Mutating an antibody Fv against a DUF5655 domain-containing protein

The antibody covers a patch of strands and loops, edged by helices, on a DUF5655 domain-containing protein from Eubacteriales. This surface mixes aromatic and aliphatic side chains with lysines and other charged groups. Every structure and binding outcome here comes from computation, not experiment.

Target sequence: MMDTNGEIEQYLDKYSDEIREMFMEIRKTVVEAGLDRVEERMWAKLPSYYVNERFVRVIPFKDHINIEASTLVKFANDLTQYKITPKGMLQIYTSQQIPKEILALVFKETFFG

Starting Fv: VH: EVQLQESGPSLVKPSQTLSLTCSVTGDSNDLDLFSWIRKFPGNKLEYMGYINDDNDALYHPSLKSRISITRDTSKNQHYLQLSSVTTEDTATYYCANYQLDYWGEGTLVTVSA VL: DIVLTQSPATLSVTPGDSVSLSCRASQSIGSALHWYQQKSHESPRLLIKYAKYPFSGIPSRFSGSGSGTDFTLSINSVETEDFGMYFCQQGQQGSLTFGGGTKLEIK

This is the structural model for those sequences.
Amino acid sequence: MMDTNGEIEQYLDKYSDEIREMFMEIRKTVVEAGLDRVEERMWAKLPSYYVNERFVRVIPFKDHINIEASTLVKFANDLTQYKITPKGMLQIYTSQQIPKEILALVFKETFFG
Amino acid sequence: EVQLQESGPSLVKPSQTLSLTCSVTGDSNDLDLFSWIRKFPGNKLEYMGYINDDNDALYHPSLKSRISITRDTSKNQHYLQLSSVTTEDTATYYCANYQLDYWGEGTLVTVSA
Amino acid sequence: DIVLTQSPATLSVTPGDSVSLSCRASQSIGSALHWYQQKSHESPRLLIKYAKYPFSGIPSRFSGSGSGTDFTLSINSVETEDFGMYFCQQGQQGSLTFGGGTKLEIK
């Protein structure tokens, strides 16, 4: 069970409601994929989610959210409408749908694969 | 394609402040996180710090008292200031994005009397 | 801080040789270890991310392995364009850190 909310909520105050809603939906997907073993930390001032030494980062911006997960590249063929950076950072803009089903697979693979 | 270019003086005297500029061109992703790295003589790399899209910076603890990283989003530029330099700060300085996928060409700064 | 120790410091080879470069972390970092190449007068280039995943466009002769504290970059049949410095880097926690580097040079 993740045990932080006030720190993340304060961190999110500077973002639009739309970004905050997207962030909270992605965060829920991360926590569910981690089977209540997820620890939420602010690493380098970036929201980070750990199961032991395995991690996912969810990084909000003014008009998109970046997701860092080591196994994103394995799922690139399922994410062709999204931009993925060289090191495996997925970018989801506010104009796009969140690919929750694919993300759940990515997060499970990152945490436990 | 993103291109990064460092600029600034190549020679700085001890006790002065080193000031460098990183200019970003090509891909206009001005919402990225940006880092500064240096390579010492002898090929040792040191991660110095980064800055996010909201002027919130994180610094390597060994540099925290002397370093400032700032940005001007309207110019697509980031700045490094390192105060009270010594000959030990002689290095090639690079700017890069947060994940270190894209690096500038690097600029050699020599600290010498 | 997590210390990354690379060995050997210098590796002298003939083109066509196969080599392995070592990176050891002072504590477990899972698979959060990345490999970079830096040729003379160039900036570092990402080769392998997360211990074992080659970046797009990297020749197949490069591969990575390891987890926890011990990591290896392998180059099968070294080509003349491969000579230069190789660095490992971690961003799992704490400050981002680099290894001391391995110089791959022509014998």
């Amino acid at each position: 069970m993740m045990d932080t909310n006030g720190e993340i909520e304060q961190y999110l105050d500077k973002y639009s409601d739309e970004i905050r809603e997207m962030f909270m939906e992605i965060r829920k997907t991360v926590v569910e994929a981690g089977l209540d073993r997820v620890e939420e930390r602010m690493w380098a001032k970036l929201p980070s989610y750990y199961v032991n030494e395995r991690f996912v980062r969810v990084i909000p911006f003014k008009d998109h959210i970046n997701i860092e997960a080591s196994t994103l590249v394995k799922f690139a063929n399922d994410l062709t409408q999204y931009k993925i950076t060289p090191k495996g950072m997925l970018q989801i803009y506010t104009s796009q749908q969140i690919p929750k089903e694919i993300l759940a697979l990515v997060f499970k693979e990152t945490f436990f694969g | 394609e993103v291109q990064l270019q460092e600029s600034g003086p190549s020679l700085v005297k001890p006790s002065q402040t080193l000031s460098l500029t990183c200019s970003v061109t090509g891909d206009s992703n001005d919402l990225d996180l940006f880092s500064w790295i240096r390579k010492f003589p002898g090929n040792k790399l040191e991660y110095m710090g980064y800055i996010n899209d909201d002027n919130d910076a994180l610094y390597h603890p060994s540099l925290k008292s002397r370093i400032s990283i700032t940005r001007d989003t309207s110019k697509n530029q980031h700045y490094l200031q390192l105060s009270s330099v010594t000959t030990e700060d002689t290095a090639t300085y690079y700017c890069a994005n947060y994940q270190l996928d894209y690096w500038g060409e690097g600029t050699l700064v020599t600290v010498s009397a | 801080d997590i210390v990354l120790t690379q060995s050997p410091a210098t590796l002298s080879v003939t083109p066509g040789d196969s080599v392995s470069l070592s990176c050891r972390a002072s504590q477990s970092i899972g698979s959060a270890l990345h490999w970079y190449q830096q040729k003379s007068h160039e900036s570092p280039r990402l080769l392998i991310k997360y211990a074992k995943y080659p970046f797009s466009g990297i020749p197949s002769r490069f591969s990575g392995s390891g987890s926890g504290t011990d990591f290896t970059l392998s180059i099968n049949s070294v080509e003349t364009e491969d000579f230069g410095m190789y660095f490992c880097q971690q961003g799992q926690q704490g400050s981002l850190t680099f290894g001391g580097g391995t110089k791959l040079e022509i014998k």

Numbering is sequential along each chain. Antibody residues are marked heavy or light, and unmarked residues belong to the target. Each candidate is built from and compared with the working design, the best so far.

Candidate 1. According to the structural model, light I29→Y + light Q92→K decreases binding. Light K92, in CDR-L3, forms a salt bridge with E53, while light Y29 only grazes that residue, as the isoleucine did. Heavy Y98 loses its packing on M89, and light G94 its backbone hydrogen bond to W43, which may outweigh the new charge pair.

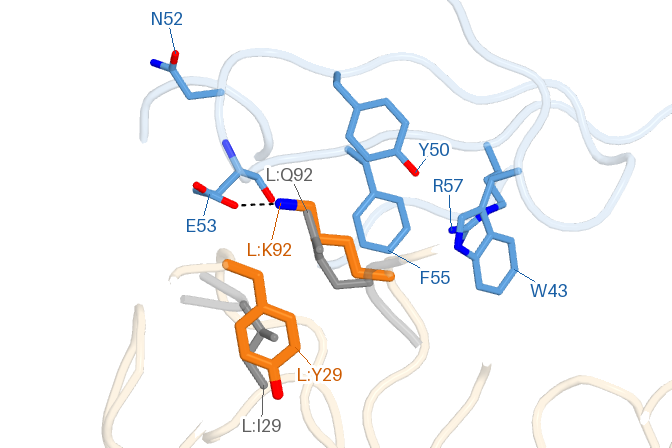
Light Q92→K + light I29→Y near W43, Y50, E53, F55 and R57, with old side chains gray, new ones orange and target residues blue. In every panel, a dashed line is a polar contact in that particular model; only those that persist from model to model count as bonds in the text.

Candidate 2. For the heavy L31→N + heavy N52→L variant, predicted affinity improves. Heavy N31 rests on H64 as the leucine did. In CDR-H2, heavy position 52 goes from brushing K14 to packing on K45, whose long aliphatic stem plausibly suits leucine. Light S28 and light G30 also gain hydrogen bonds to E53. Both mutations enter the working design.

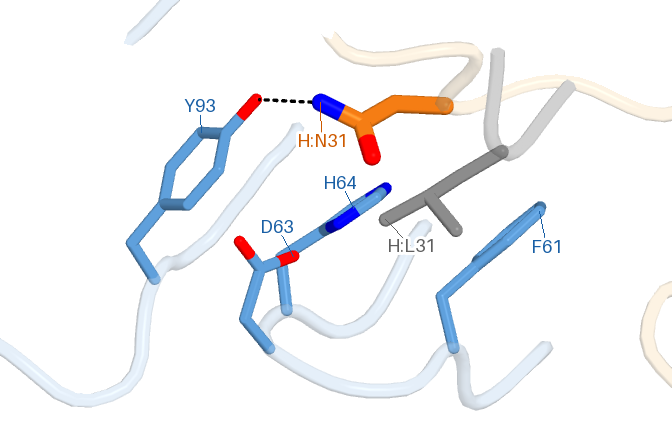
Heavy L31→N with F61, D63, H64 and Y93.

Candidate 3. Against the working design, heavy D32→G + heavy L52→D + light Q92→R likely loses on binding by a wide margin. Heavy D52 trades packing on K45 for a salt bridge with K14, and heavy G32 gives up a faint touch on F61. Light R92 adds contacts around Y50, but heavy L33 leaves L46. The lost nonpolar packing may matter more than the polar gains.

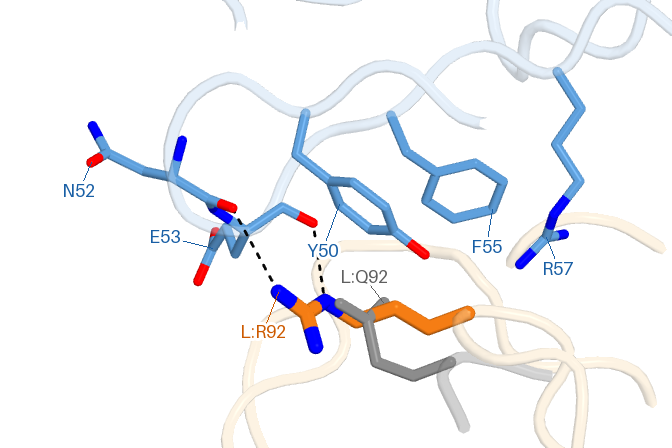
Light Q92→R with Y50, N52, E53, F55 and R57.

Candidate 4. What heavy D27→Y + light H34→R + light Q89→A does in the model is sharply reduce binding. Previously, heavy D27 paired with K83, light H34 packed on K87, and light Q89 hydrogen-bonded to K87. The variant cannot be placed reliably, so its contacts are unknown. Putting arginine beside K87 while removing a hydrogen-bond partner is one plausible cause.

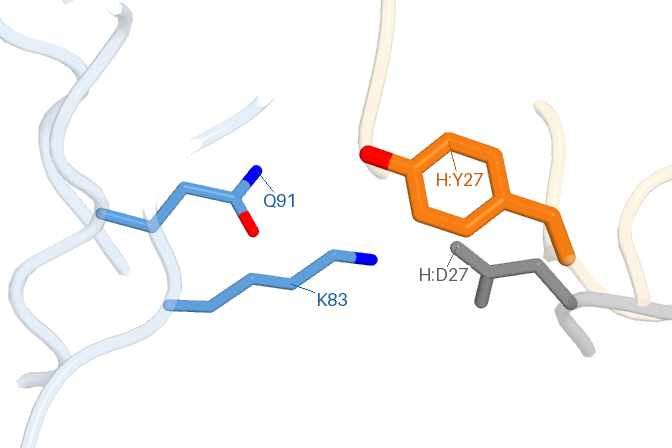
Heavy D27→Y near K83 and Q91, with the variant overlaid on the earlier design's pose.

Candidate 5. The model indicates that heavy D53→N + heavy L58→G weakens binding. Heavy N53 stays on F61 and adds hydrogen bonds to Y15 and the P60 backbone. Glycine, however, cannot replace the packing of heavy L58 on A44 and K45, and heavy Q99 stops packing on K87. Uncovering A44 may be the larger cost.

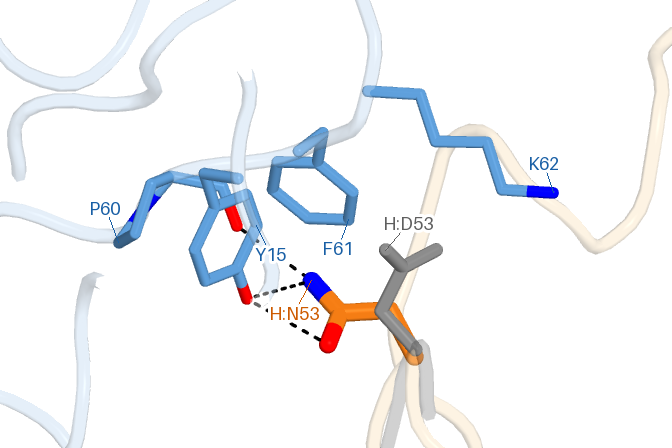
Heavy D53→N with Y15, P60, F61 and K62.

Candidate 6. With heavy L58→Y + heavy Q99→K + light S28→R, computed affinity declines. Heavy Y58 keeps A44 but not K45. Heavy K99, in CDR-H3, shifts its packing from K87 to E68, and light R28 turns a hydrogen bond with E53 into a salt bridge. Contacts with K83, F61 and P86 are lost elsewhere, so no single cause stands out.

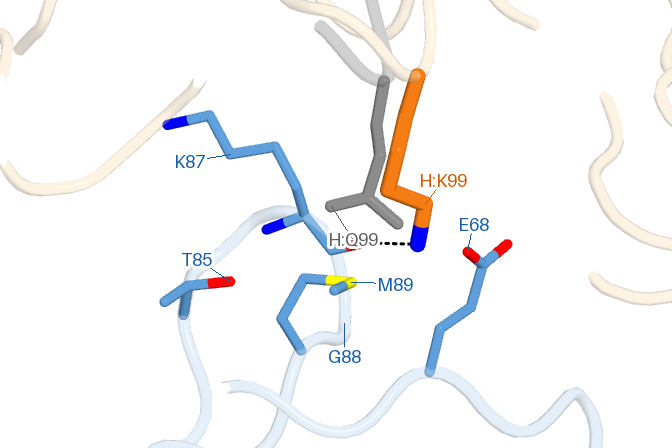
Heavy Q99→K with E68, T85, K87, G88 and M89.

Candidate 7. Compared with the working design, heavy L52→I + heavy A57→L + light H34→F likely binds far worse. Heavy I52 only skims K45, where leucine packed, although heavy L57 makes a backbone hydrogen bond to it. Light F34 still lies against K87. Neighbouring heavy residues lose packing on L46, F61 and K14, suggesting that CDR-H2 accommodates these shapes poorly.

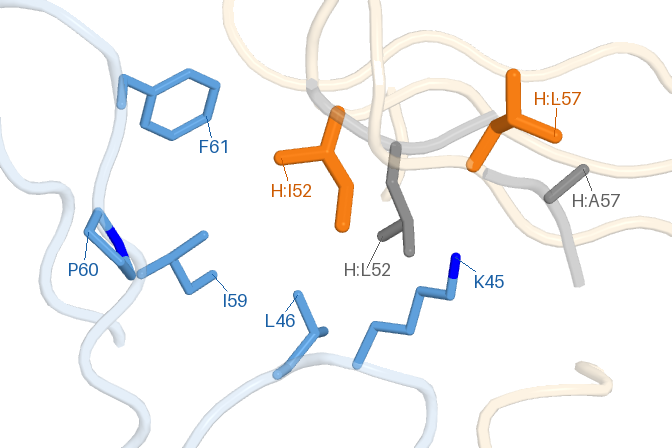
Heavy L52→I + heavy A57→L with K45, L46, I59, P60 and F61.

Candidate 8. The predicted effect of heavy D53→E + light Q92→L + light G94→R is to reduce binding. Heavy E53 keeps F61, and light R94 packs on W43 and A44, which glycine hardly reached. Light L92 retains F55, but its nonpolar side chain cannot make glutamine's hydrogen bond to the E53 backbone. Light G30 also releases E53, so a loosened hold there may contribute.

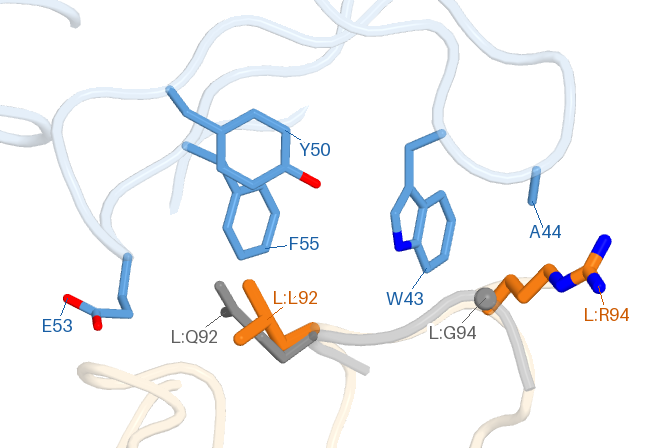
Light Q92→L + light G94→R with W43, A44, Y50, E53 and F55.

Candidate 9. According to the model, heavy D27→E + heavy L58→F + light G94→P increases binding. Heavy F58 packs on A44, and light P94 settles against both W43 and A44. Heavy Y98 gains packing on I59 and a hydrogen bond to E68. Better nonpolar coverage seems to outweigh losing heavy D27's salt bridge with K83 and light Q89's bond to K87. All three mutations are kept.

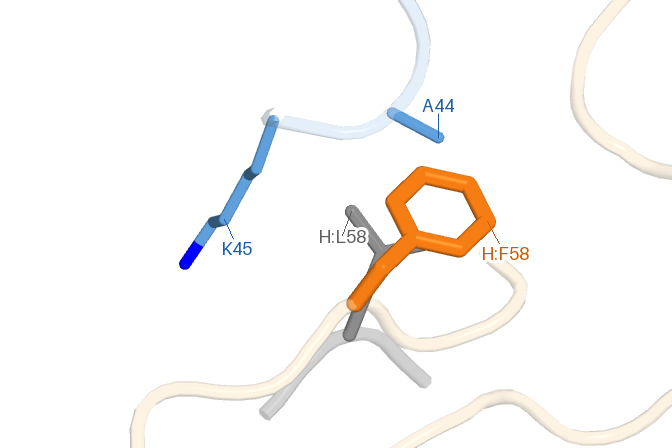
Heavy L58→F beside A44 and K45.

Candidate 10. For light Y53→P + light G91→H, modelled affinity falls. Proline removes the CDR-L2 tyrosine's packing on K74. Light H91 packs on W43, which glycine scarcely touched, but heavy D54 loses its salt bridge with K14 and heavy D53 moves from F61 to K14. Either mutation could be responsible.

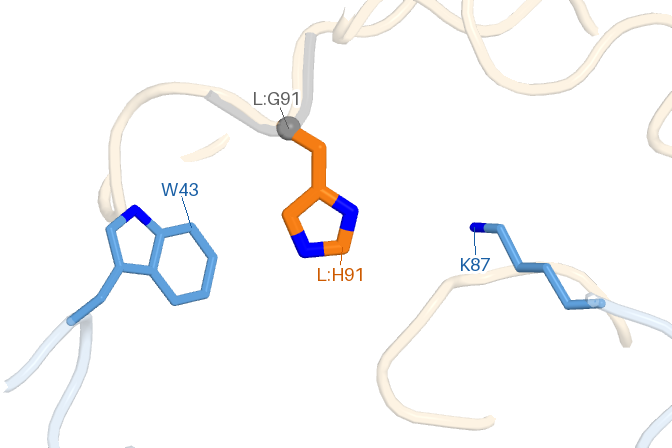
Light G91→H with W43 and K87.

Candidate 11. Against the working design, heavy A57→G + heavy Y98→D likely loses a great deal of binding. Heavy Y98 had packed on W43, L46 and I59 while hydrogen-bonding to E68. Aspartate holds none of these, and is a poor chemical match for a nonpolar patch beside a glutamate. Heavy G57 also loses the backbone bond to K45.

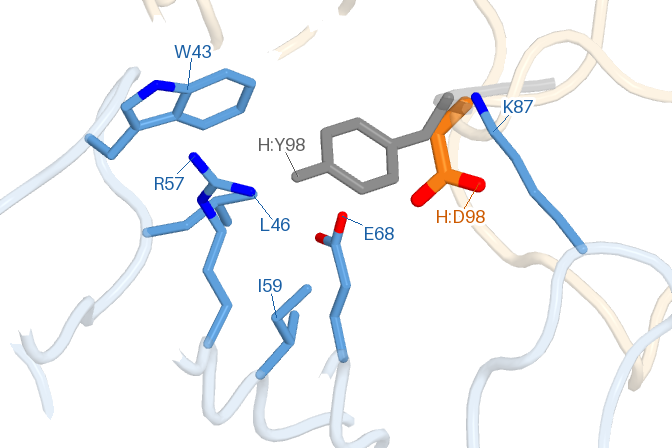
Heavy Y98→D with W43, L46, R57, I59, E68 and K87.

Candidate 12. In the model, heavy D32→K + light G91→S leaves binding about as it was. Heavy position 32 gives up a salt bridge with K87, while light S91 gains a backbone hydrogen bond to R57 and heavy D30 pairs with K62. Gains and losses may cancel, and neither mutation is kept.

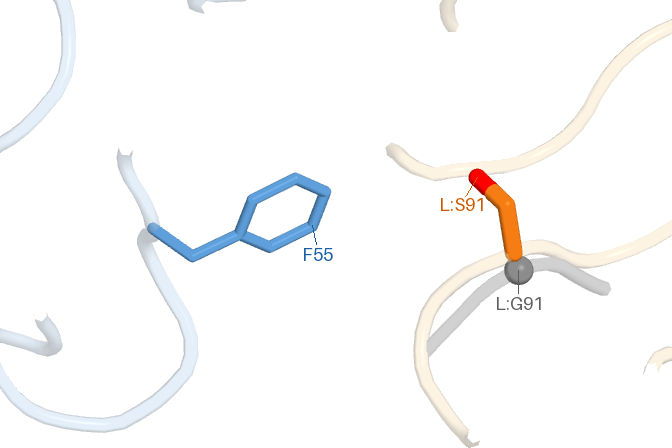
Light G91→S near F55.

Candidate 13. The structural model has heavy A57→T + light G91→N strengthening binding. Heavy T57 preserves alanine's backbone bond to K45. Light N91 turns glycine's marginal contacts into a backbone hydrogen bond to R57 and a side-chain bond to E68. A neutral amide suits these oppositely charged partners, though the threonine may also contribute. Both mutations are carried forward.

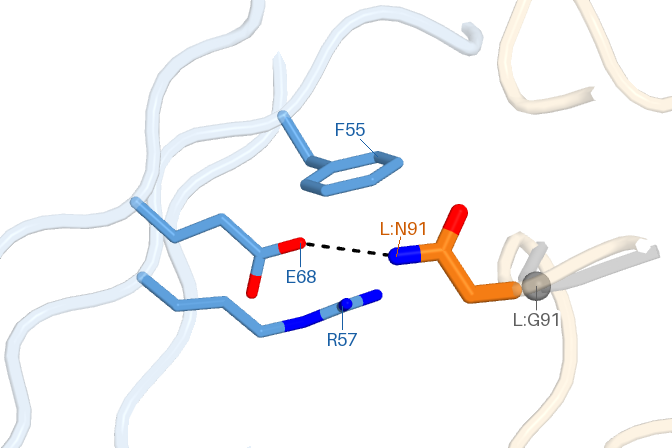
Light G91→N with F55, R57 and E68.

Candidate 14. For the light F55→Y + light Q93→I variant, predicted affinity holds roughly steady. Light Y55 packs on P86 as phenylalanine did, and light I93, like glutamine, only brushes W43. The contacts at both positions are essentially unchanged, and the working design stays.

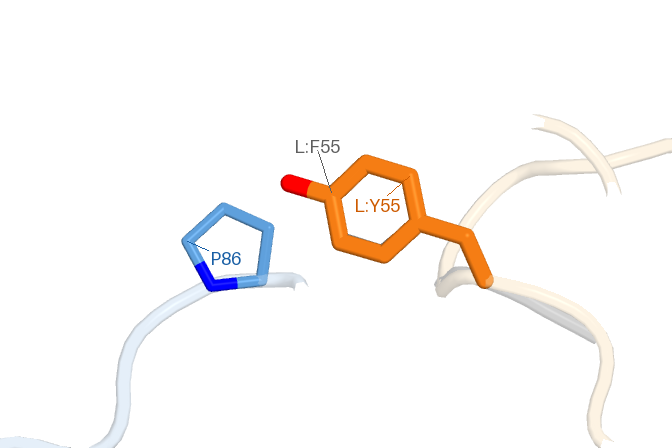
Light F55→Y beside P86.

Candidate 15. Relative to the working design, heavy F58→Y + light L96→W likely loses on binding. Heavy Y58 still packs on A44, but light W96 lies on A44 instead of leucine's partner, W43. Heavy L33, heavy Y50 and heavy Y98 lose packing on L46, A44 and I59, respectively. The bulky indole may disturb the fit at the base of CDR-L3.

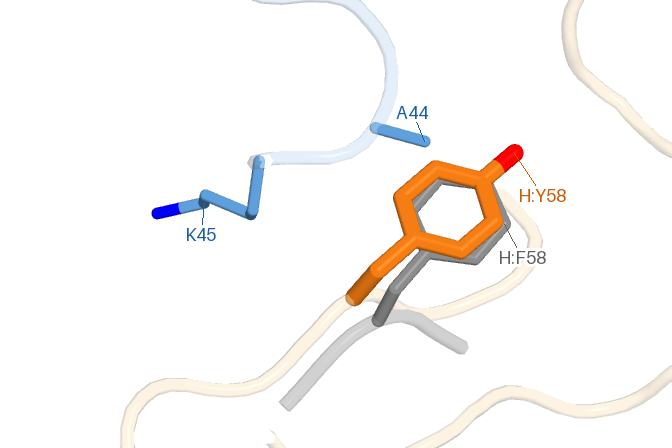
Heavy F58→Y beside A44 and K45.

Candidate 16. What heavy D32→G + light L96→W is expected to do is reduce binding. Heavy G32 loses only a faint contact with F61. Light W96 again leaves W43, now just grazing L46 and R57, and heavy L33 again comes off L46. The repetition casts suspicion on the tryptophan, although it is not tested alone.

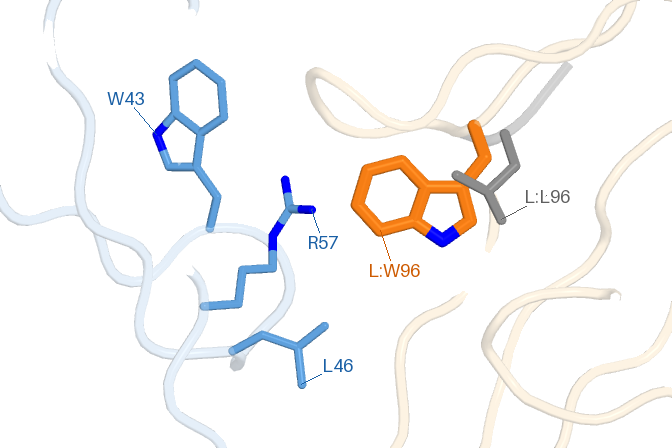
Light L96→W with W43, L46 and R57.

Candidate 17. According to the model, light N91→D + light L96→W decreases binding. Light D91 loses the hydrogen bonds to R57 and E68 and puts a negative charge near E68, where repulsion is likely. Light W96 does pack on W43 this time, so losing that contact cannot explain every setback involving the tryptophan.

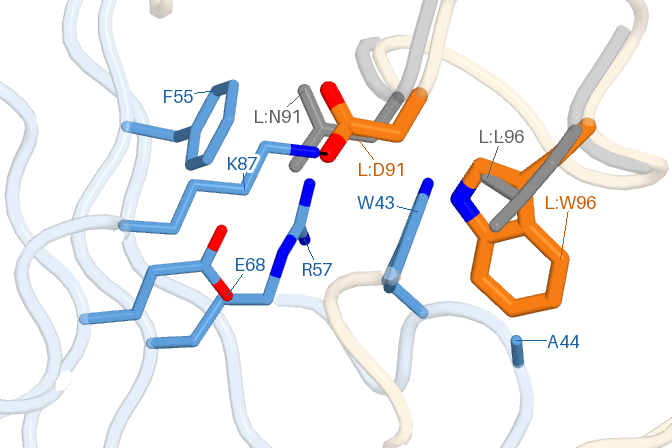
Light N91→D + light L96→W with W43, A44, F55, R57, E68 and K87.

Candidate 18. With heavy Y98→D + light Y50→F, computed affinity declines. Heavy D98 abandons W43, L46, I59 and M89 for glancing contacts with N66 and T85. Light F50 packs on F55, E68 and S70 but lacks the hydroxyl that bonded to E68. That glutamate thus loses both tyrosine partners, which probably compounds the lost packing.

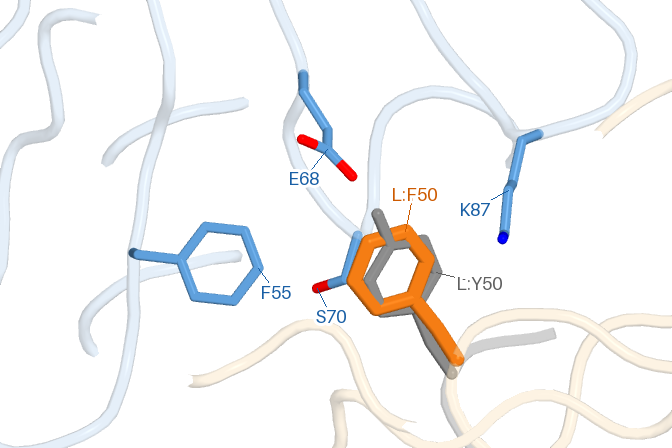
Light Y50→F with F55, E68, S70 and K87.

The best design overall is candidate 13, with a confidently modelled interface and far better predicted binding than the start. It carries heavy D27→E + heavy L31→N + heavy N52→L + heavy A57→T + heavy L58→F + light G91→N + light G94→P.

Final Fv: VH: EVQLQESGPSLVKPSQTLSLTCSVTGESNDNDLFSWIRKFPGNKLEYMGYILDDNDTFYHPSLKSRISITRDTSKNQHYLQLSSVTTEDTATYYCANYQLDYWGEGTLVTVSA VL: DIVLTQSPATLSVTPGDSVSLSCRASQSIGSALHWYQQKSHESPRLLIKYAKYPFSGIPSRFSGSGSGTDFTLSINSVETEDFGMYFCQQNQQPSLTFGGGTKLEIK

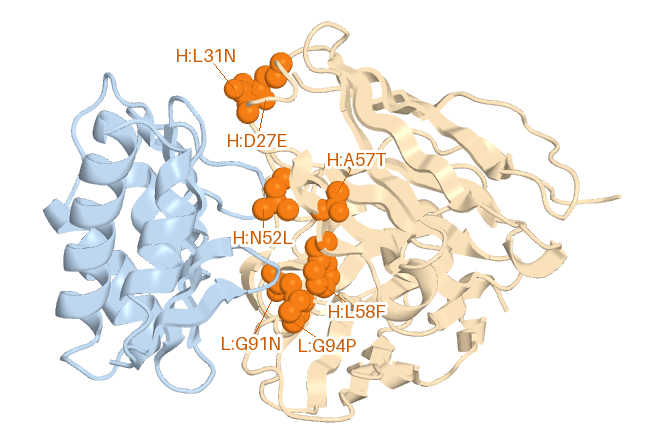
The whole final complex, with the target pale blue, the antibody pale orange and side chains that differ from the start as orange spheres.

The predictions favor nonpolar coverage of W43, A44, L46, I59 and M89, supplied by tyrosine at heavy 98, phenylalanine at heavy 58, proline at light 94 and leucine at light 96. They favor neutral hydrogen-bond donors around E68, especially heavy Y98, light Y50 and light N91, and glutamine at light 92 for the E53 backbone and F55. Among the lysines, K45 takes packing from heavy L52 and a salt bridge from heavy D56, K14 pairs with heavy D54, and K87 sits among light H34, light Y36 and light Q89.

Because mutations always come in groups, individual preferences remain inferences. The predictions argue against aspartate at heavy 98 or light 91, tryptophan at light 96, glycine at heavy 57 or 58, arginine at light 34, and new salt bridges that come at the expense of packing.